A binder for this site on a bacterial thioesterase domain-containing protein faced a problem of mixed charge. Glutamates lay close to lysines and arginines across several strands and a neighbouring loop, so a side chain attracted by one residue could be repelled by the next. Among these charges sat nonpolar patches of alanine, leucine and phenylalanine.

Target sequence: MTIKEFFKNDRYAALSGVELLEAAPGAAKARMEVRDMHLNAGNVVQGGAIFTLADLTFGAAVNAYGNWAVSVETSIRYFQGVSTGTLFAEARAVHVHRKLATFEVTVTNEKEELIALFTATAYRKKNVLPFA

Starting antibody Fv: VH: EVQLQESGPSLVKPSQTLSLTCSVTGDSITRRMWSWIRKFPGNKLEYMGYIRFSGRAIYHPSLKSRISITRDTSKNQYYLQLNSVTTEDTATYYCASGRGTVWGAGTTVTVSS VL: DIVLTQSPATLSVTPGDSVSLSCRASQSNSDALHWYQQKSHESPRLLIKYVSERQSGIPSRFSGSGSGTDFTLSINSVETEDFGMYFCQQDSFDRNTFGGGTKLEIK

In silico complex, binder last:
């Protein structure tokens, strides 16, 4: 089972249309096409949808080390609204220890403009994932 | 509308440092990532590296020991330094938005005695 | 390292012909494969991102397909403005590499 196949089982991210493009230890890329279901009452993408894209991408990058990891803390900053097109996320490790890992995820639009910045710390368990 | 303009020397001697400037107009350089790409004689392209939103640069491993990409947000410019050049570094150098979305016109640099 | 092999190296065609340009990766788990055109005396132009996403302003006669290690750029009914060099790029984290190019030229 590949890491891409494994993350297709994230039902909430799949419902939101998040597609994992690439994952490796400490790095991942994903995209999400903006659909009507993502829009808030003001007709811009709801912050939770952007968070879902960033969170899946973070999860792929941290779990690509081969051990199950769970989020301890996440934070997101939104820089501009989006109403159409495709959003792209890229996760990169900031610092990785045996038990704790810190990541940054940038979310960009089709013009490569920064839409949001997501950060997270994960706790790395001893449990081994099936794609490791 | 993002526009990029390369500037710098057209001739550099072997063993010296090649320094190039990319001037960006039409957007703040902090809102995108920016890259350097070169084209060798014979039409071969090489991706050299890019600078991220944070100002942290990522380099192609083959150049990592001698390349530096930096930026100056107050001038809306970013820079390439390539140390210890040889004649094999003769190429047309391009700056580009992101990892290759919009390209500058390019500047040809010859490394020769 | 990921090596991108483009074939053929040169493709001679008559305007109106439909063509396919091949890009084969030595390994890949990624659909971050992009296509560029470079005409004589011009800078490269991004045509297609992520295998198949045609960029704004690119004519519909250009399309991309493929997965895994095998990728194709198709041009339906080549026009005289289409002659030039075509490059594929693998955009993978710390490693961004270009193929050797395919020259599309008039027969």
């Amino acid at each position: 089972m590949t890491i891409k196949e494994f993350f297709k089982n994230d039902r909430y991210a799949a419902l939101s249309g998040v597609e994992l493009l690439e994952a490796a230890p400490g790095a991942a890329k994903a995209r999400m096409e903006v659909r009507d279901m993502h829009l808030n009452a003001g007709n811009v993408v709801q912050g939770g949808a952007i968070f879902t894209l960033a969170d899946l991408t973070f999860g792929a990058a941290v779990n690509a080390y081969g051990n199950w990891a769970v989020s301890v803390e996440t934070s997101i900053r939104y820089f501009q609204g989006v109403s159409t097109g495709t959003l792209f996320a890229e996760a990169r490790a900031v610092h990785v220890h045996r038990k704790l890992a810190t990541f940054e995820v940038t979310v960009t639009n089709e013009k490569e403009e920064l839409i949001a910045l997501f950060t997270a710390t994960a706790y790395r368990k001893k449990n081994v994932l099936p794609f490791a | 509308e993002v526009q990029l303009q390369e500037s710098g020397p057209s001739l550099v001697k072997p063993s010296q440092t090649l320094s190039l400037t990319c001037s960006v107009t039409g957007d703040s350089i902090t809102r995108r990532m920016w890259s350097w790409i070169r084209k060798f004689p014979g039409n071969k392209l090489e991706y050299m590296g890019y600078i991220r939103f944070s100002g942290r640069a990522i380099y192609h491993p083959s150049l990592k020991s001698r390349i530096s990409i930096t930026r100056d947000t107050s001038k809306n410019q970013y820079y390439l330094q390539l140390n210890s050049v040889t004649t094999e570094d003769t190429a047309t150098y391009y700056c580009a938005s992101g990892r290759g979305t919009v390209w500058g016109a390019g500047t040809t640099v010859t490394v020769s005695s | 390292d990921i090596v991108l092999t483009q074939s053929p190296a040169t493709l001679s065609v008559t305007p109106g012909d439909s063509v396919s340009l091949s890009c084969r990766a030595s390994q890949s788990n990624s659909d971050a494969l992009h296509w560029y055109q470079q005409k004589s005396h011009e800078s490269p132009r991004l045509l297609i991102k992520y295998v198949s996403e045609r960029q704004s302003g690119i004519p519909s006669r250009f399309s991309g397909s493929g997965s895994g290690t095998d990728f194709t750029l198709s041009i339906n009914s080549v026009e005289t403005e289409d002659f030039g060099m075509y490059f594929c790029q693998q955009d993978s984290f710390d490693r961004n590499t270009f193929g050797g190019g395919t020259k599309l030229e008039i027969k």

All structures and effects described here were predicted rather than measured, and real binding may differ. Residues are numbered sequentially along each chain, not by an antibody scheme. Those marked heavy or light belong to the binder, and all others to the target.

## Design 1: heavy Thr101

Changing heavy threonine 101 to aspartate, in CDR-H3, gave a design expected to be a weaker binder than the start. The threonine had hydrogen bonded to target Glu112, whereas the aspartate only grazed Lys111. A charged aspartate cannot donate that bond and would tend to repel the glutamate, which probably contributed. Heavy Arg31 also lost its salt bridge to Glu113, and new contacts from CDR-H2 did not compensate.

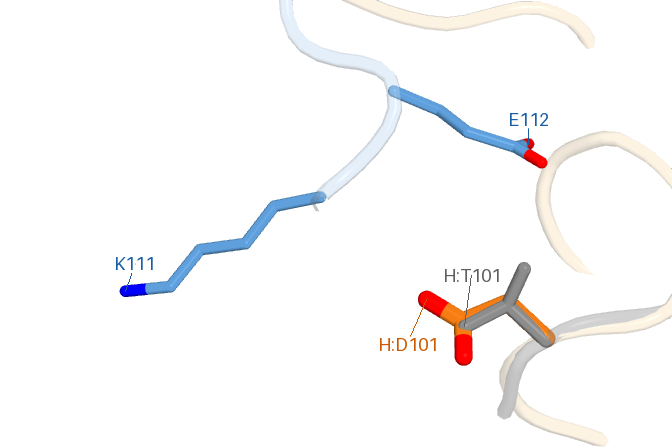
Heavy threonine 101 (gray) changed to aspartate (orange), with target Lys111 and Glu112 in blue. Here and below, any dashes link polar atoms that lie close in one sampled model; a bond that most other predictions lack is treated as absent in the text.

## Design 2: light Ser30

With light serine 30 changed to threonine, in CDR-L1, expected binding stayed about the same. Both side chains rested against target Glu22 and hydrogen bonded to it, so the extra methyl group seemed to add little. The start remained the running best.

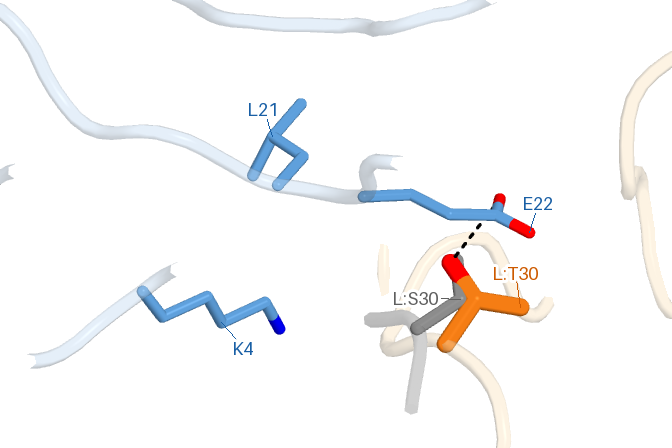
Light serine 30 to threonine, with target Lys4, Leu21 and Glu22.

## Design 3: light Ser92

A weaker binder was expected when light serine 92 was changed to arginine in CDR-L3. The serine's hydrogen bond to target Glu22 gave way to packing and a salt bridge with the same residue. That apparently favorable exchange did not explain the result, although heavy Arg56 now lay near the like charge of target Arg92. The serine was kept.

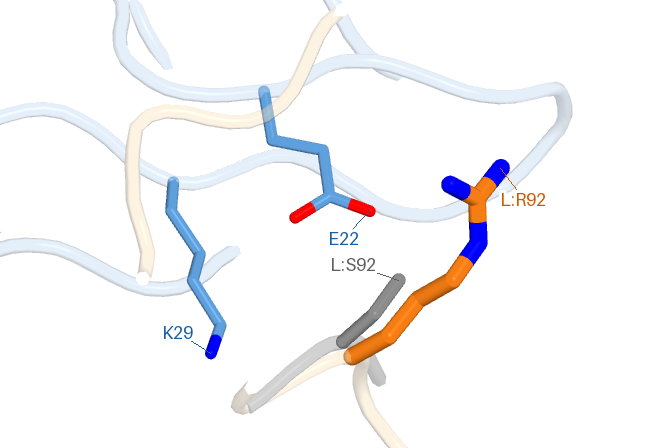
Light serine 92 to arginine, with target Glu22 and Lys29.

## Design 4: heavy Thr101 and light Ser30

This design combined heavy threonine 101 to glutamate with light serine 30 to arginine, and it was expected to bind more weakly than the running best. Heavy Glu101 lay against target Lys111 but replaced the hydrogen bond to Glu112 with a close approach of negative charges. Light Arg30 still touched Glu22 without hydrogen bonding to it, and the salt bridge from heavy Arg31 to Glu113 was again lost. Neither change could be blamed alone, though the result fitted the earlier suggestion that an acid was unwelcome beside Glu112.

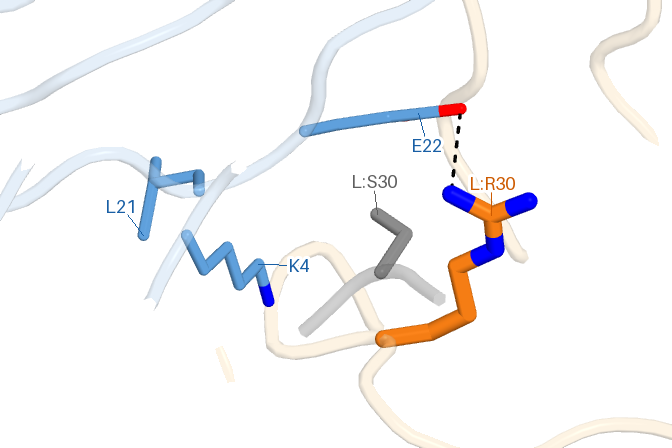
Light serine 30 to arginine, with target Lys4, Leu21 and Glu22.

## Design 5: heavy Arg52

In CDR-H2, changing heavy arginine 52 to phenylalanine weakened the expected binding. The arginine had formed salt bridges with target Glu90 and Glu104 while sitting near the positive Arg92. Phenylalanine removed that repulsion and packed against Arg92, but gave up the bridges, which were apparently worth more. The start was still the running best.

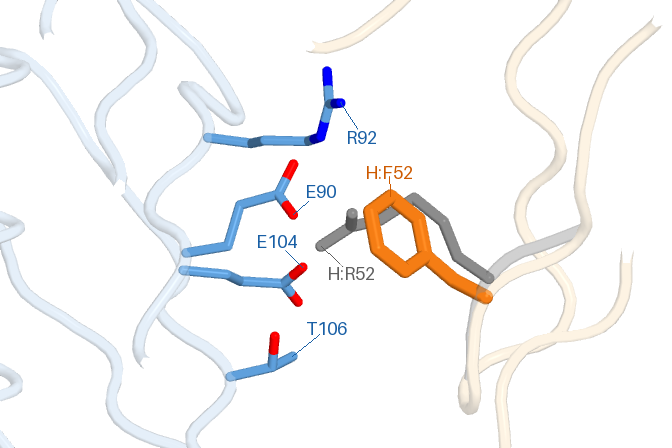
Heavy arginine 52 to phenylalanine, with target Glu90, Arg92, Glu104 and Thr106.

## Design 6: light Phe93

Changing light phenylalanine 93 to leucine, in CDR-L3, produced what was expected to be a stronger binder. The ring had lain against target Glu22, Ala27, Ala28 and Lys29. Leucine kept these contacts, reached Ala23 and Arg92, and used its backbone to hydrogen bond with Glu22 and Arg92. Heavy Tyr50 also gained hydrogen bonds to Glu90 and Arg92, although light Ser30 let go of Glu22. The smaller side chain may have allowed the loop to settle closer to this alanine-rich surface. This design became the running best.

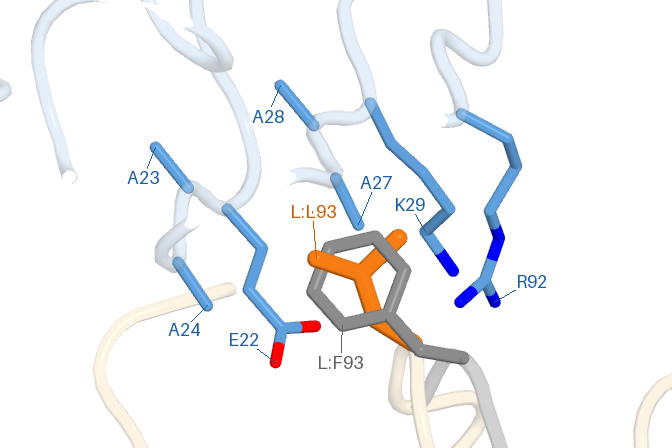
Light phenylalanine 93 to leucine, with target Glu22, Ala23, Ala24, Ala27, Ala28, Lys29 and Arg92.

## Design 7: light Asp91

In the same loop, light aspartate 91 was changed to glutamate, and the result was expected to be a stronger binder than the running best. The salt bridge to target Lys29 persisted, while a hydrogen bond from this position's backbone to the lysine disappeared. The longer side chain may have met the lysine at a better angle, but the contacts alone did not account for the gain. Light Glu91 was carried forward with light Leu93.

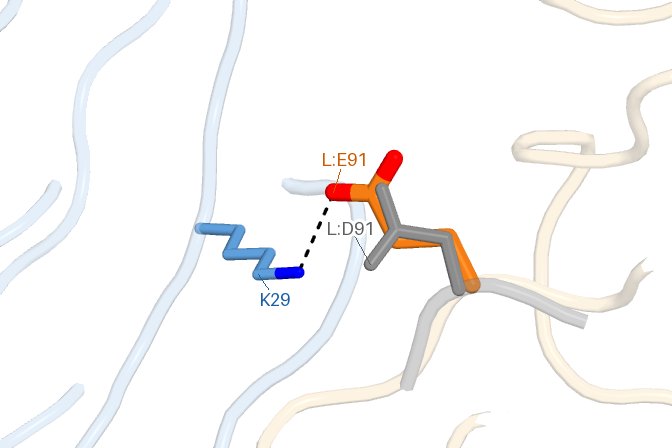
Light aspartate 91 to glutamate, with target Lys29.

## Design 8: heavy Ser97 and light Leu93

Together, heavy serine 97 to arginine and light leucine 93 to tyrosine were expected to make a much weaker binder. At heavy position 97, in CDR-H3, either residue only brushed target Glu112. Light Tyr93 touched Glu22, Ala24 and Ala27 but lost the leucine's backbone hydrogen bonds and its packing with Ala23, Ala28, Lys29 and Arg92. A poor fit for aromatic rings would agree with the earlier phenylalanine, though the arginine's share was unknown. Both changes were dropped.

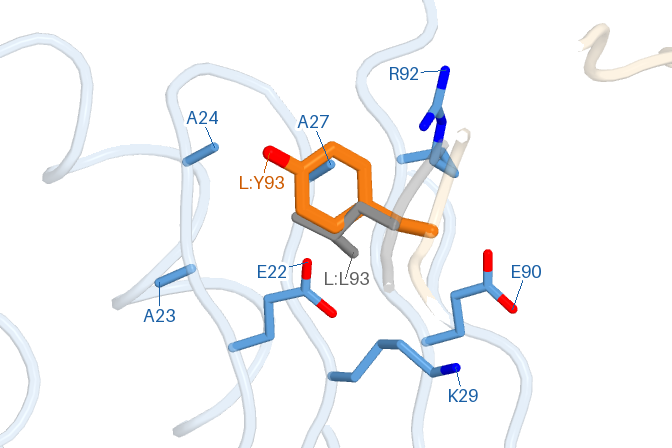
Light leucine 93 to tyrosine, with target residues including Glu22, Ala24, Ala27, Lys29 and Arg92.

## Design 9: heavy Tyr50 and Ile58

Expected binding fell sharply with heavy tyrosine 50 to arginine and heavy isoleucine 58 to phenylalanine, both in CDR-H2. The tyrosine had hydrogen bonded to target Glu90 and Arg92, as suits a hydroxyl that can both donate and accept. Arginine formed a salt bridge with Glu90 but brought positive charge close to Arg92. Heavy Phe58 leaned on Arg92 as the isoleucine had. Repulsion, added bulk or both could have been responsible, and neither change was kept.

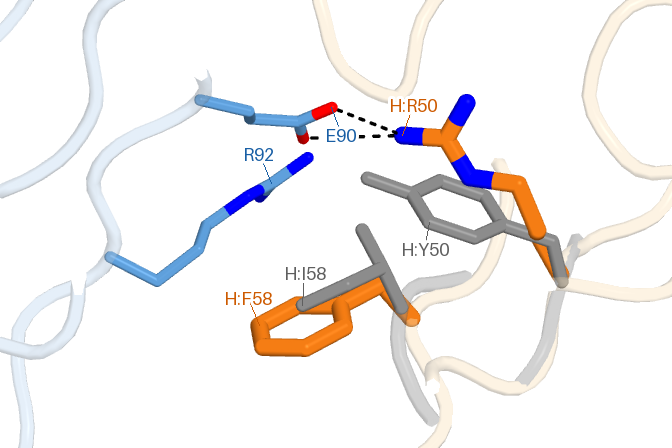
Heavy tyrosine 50 to arginine and heavy isoleucine 58 to phenylalanine, with target Glu90 and Arg92.

## Design 10: heavy Arg31

Changing heavy arginine 31 to tyrosine, in CDR-H1, was expected to leave the binder about as strong as before. Although the arginine had formed a salt bridge with target Glu113 at the start, in the running best it merely skimmed Glu112, Glu113 and Leu114. Tyrosine did likewise, suggesting that the position now contributed little. The running best was unchanged.

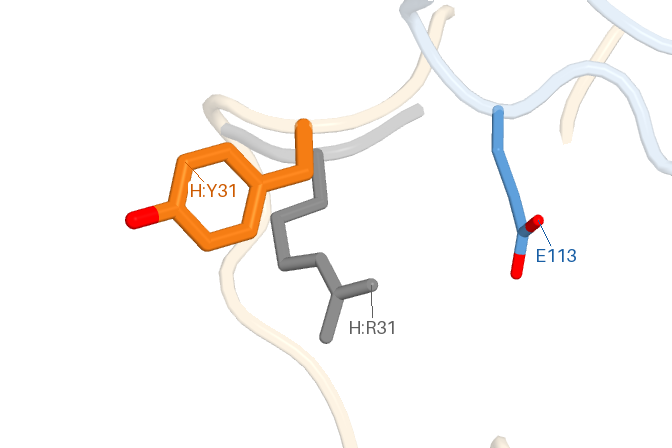
Heavy arginine 31 to tyrosine, with target Glu113.

## Design 11: heavy Arg56 and light Asn29

The pairing of heavy arginine 56 to leucine with light asparagine 29 to valine was expected to yield a weaker binder. The arginine, in CDR-H2, had hydrogen bonded to the backbone of target Ala93, which a leucine side chain cannot do. The asparagine, in CDR-L1, had bonded through its own backbone to Lys4, whereas valine found no lasting contact. Light Ser92 also lost its bond to Glu22. These losses seemed to outweigh new polar contacts elsewhere, but the changes could not be judged separately, and both were discarded.

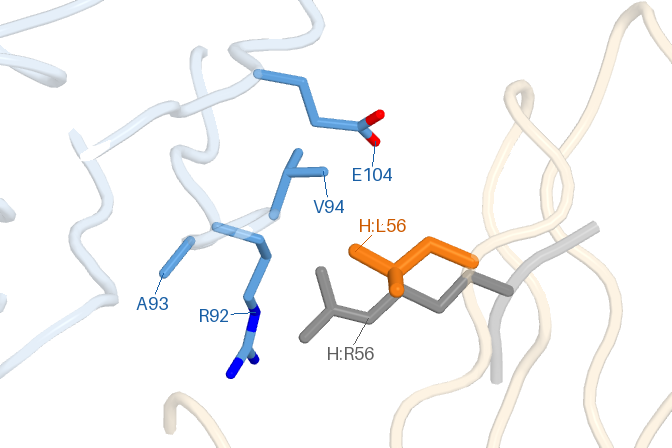
Heavy arginine 56 to leucine, with target Arg92, Ala93, Val94 and Glu104.

## Design 12: light Tyr50

When light tyrosine 50 was changed to histidine in CDR-L2, the design was expected to be a weaker binder. Both rings packed against target Phe88, and contacts were even gained elsewhere, so the interface offered no clear explanation. Perhaps the smaller, more polar ring covered the nonpolar surface less well. Tyrosine stayed.

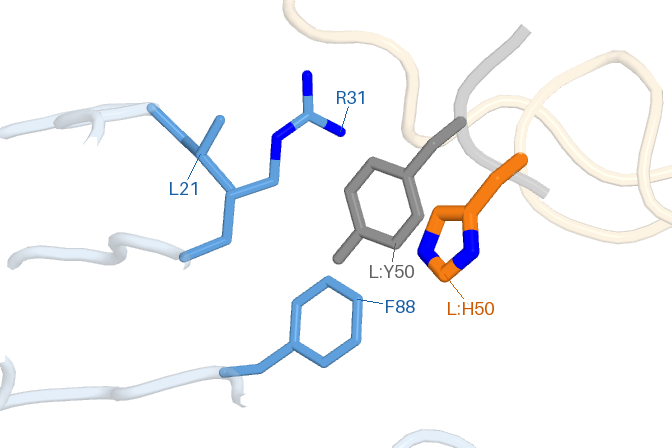
Light tyrosine 50 to histidine, with target Leu21, Arg31 and Phe88.

## Design 13: heavy Arg31 and Ser97

Heavy arginine 31 to serine came with heavy serine 97 to threonine, and a stronger binder was expected. Heavy position 31 stayed at the fringe of the interface. Heavy Thr97, however, hydrogen bonded to target Glu112, which the serine had scarcely reached, and the backbone of heavy Gly98 joined it. Heavy Tyr50 and heavy Arg52 also packed against Glu90. The branched threonine may have steadied CDR-H3 around Glu112, although neither change was tested alone. Both entered the running best.

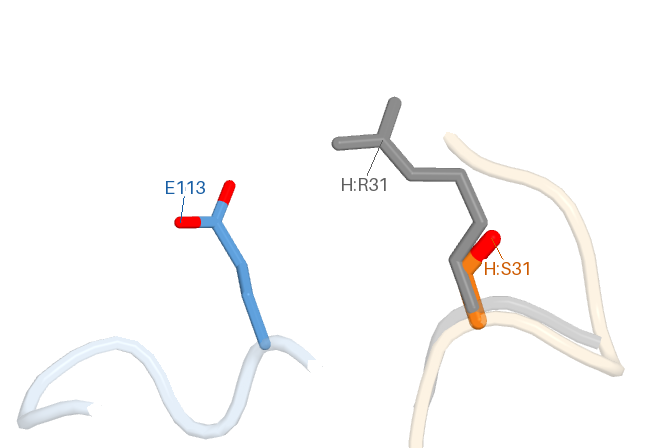
Heavy arginine 31 to serine, with target Glu113.

## Design 14: heavy Gly98

Changing heavy glycine 98 to asparagine made little difference to expected binding. This CDR-H3 residue bonded to target Glu112 through its backbone, which asparagine could also supply. Heavy Tyr50 and heavy Arg52 lost their packing against Glu90 at no evident cost. Glycine was retained.

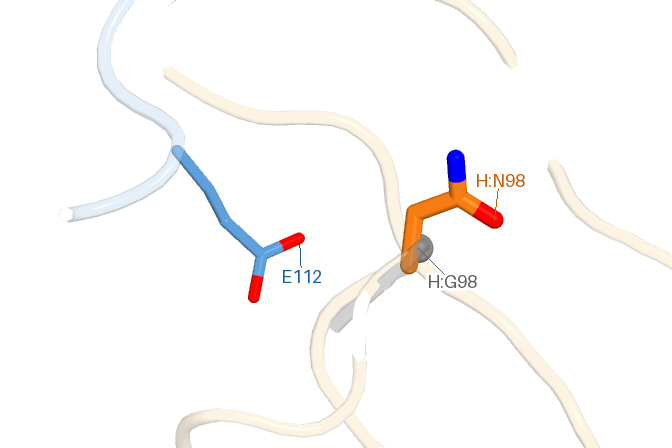
Heavy glycine 98 to asparagine, with target Glu112.

## Design 15: light Tyr50

A change of light tyrosine 50 to glutamine was expected to give a weaker binder. In the running best, the tyrosine lay across target Leu21, Arg31 and Phe88. Glutamine kept the latter contacts and added a hydrogen bond to target Arg31, but no longer reached Leu21. Taken with the histidine result, this suggested that the patch preferred a broad aromatic surface, and the change was not kept.

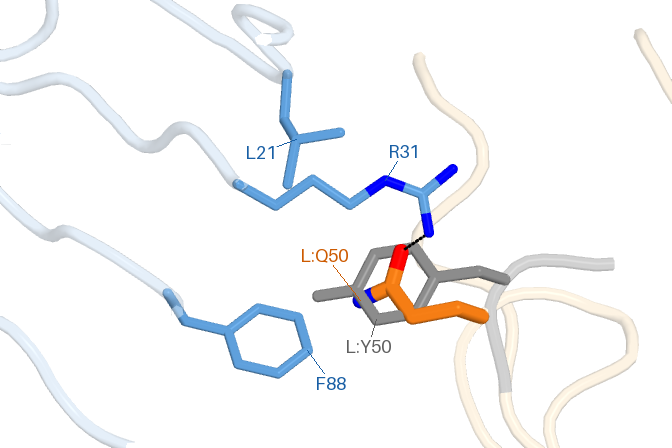
Light tyrosine 50 to glutamine, with target Leu21, Arg31 and Phe88.

## The overall best and what the target favored

Design 13 was the best overall and was expected to be a much stronger binder than the start. It carried light phenylalanine 93 to leucine, light aspartate 91 to glutamate, heavy arginine 31 to serine and heavy serine 97 to threonine.

Final design: VH: EVQLQESGPSLVKPSQTLSLTCSVTGDSITSRMWSWIRKFPGNKLEYMGYIRFSGRAIYHPSLKSRISITRDTSKNQYYLQLNSVTTEDTATYYCATGRGTVWGAGTTVTVSS VL: DIVLTQSPATLSVTPGDSVSLSCRASQSNSDALHWYQQKSHESPRLLIKYVSERQSGIPSRFSGSGSGTDFTLSINSVETEDFGMYFCQQESLDRNTFGGGTKLEIK

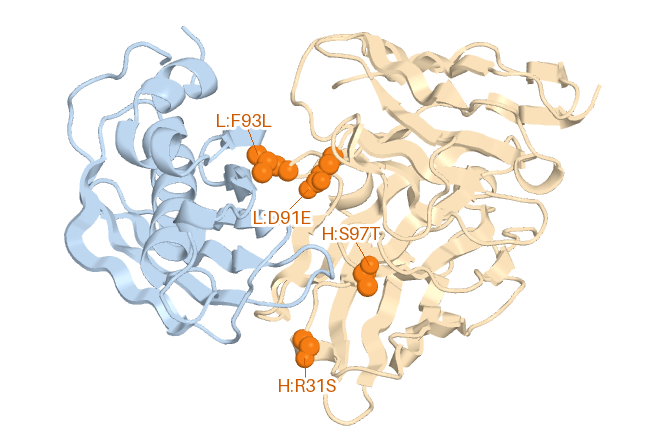
The final complex, with the target in pale blue, the binder in pale orange and the side chains that differ from the start as orange spheres.

On the heavy chain, the predictions favored neutral hydrogen bond donors around target Glu112, supplied by heavy Thr97, heavy Thr101 and the CDR-H3 backbone. The mixed charges of Glu90, Arg92 and Glu104 suited a tyrosine at heavy position 50 and an arginine at heavy position 52. Heavy Arg32 paired with Glu113, heavy Phe53 covered Thr106, Thr108 and Leu114, and heavy Arg99 lay against Phe88 and Glu112, though these positions were never varied.

On the light chain, the predictions favored leucine at position 93 against the alanine-rich strands, glutamate at position 91 opposite target Lys29, serine at position 92 beside Glu22, and tyrosine at position 50 over Leu21 and Phe88.

They argued against an acid at heavy position 101, aromatic rings at light position 93, arginine at light position 92 and smaller polar residues at light position 50. Less certainly, because the changes came in pairs, they disfavored extra positive charge or bulk beside target Arg92, and nonpolar replacements for heavy Arg56 and light Asn29. On this crowded, charged surface, a new salt bridge alone did not ensure stronger predicted binding.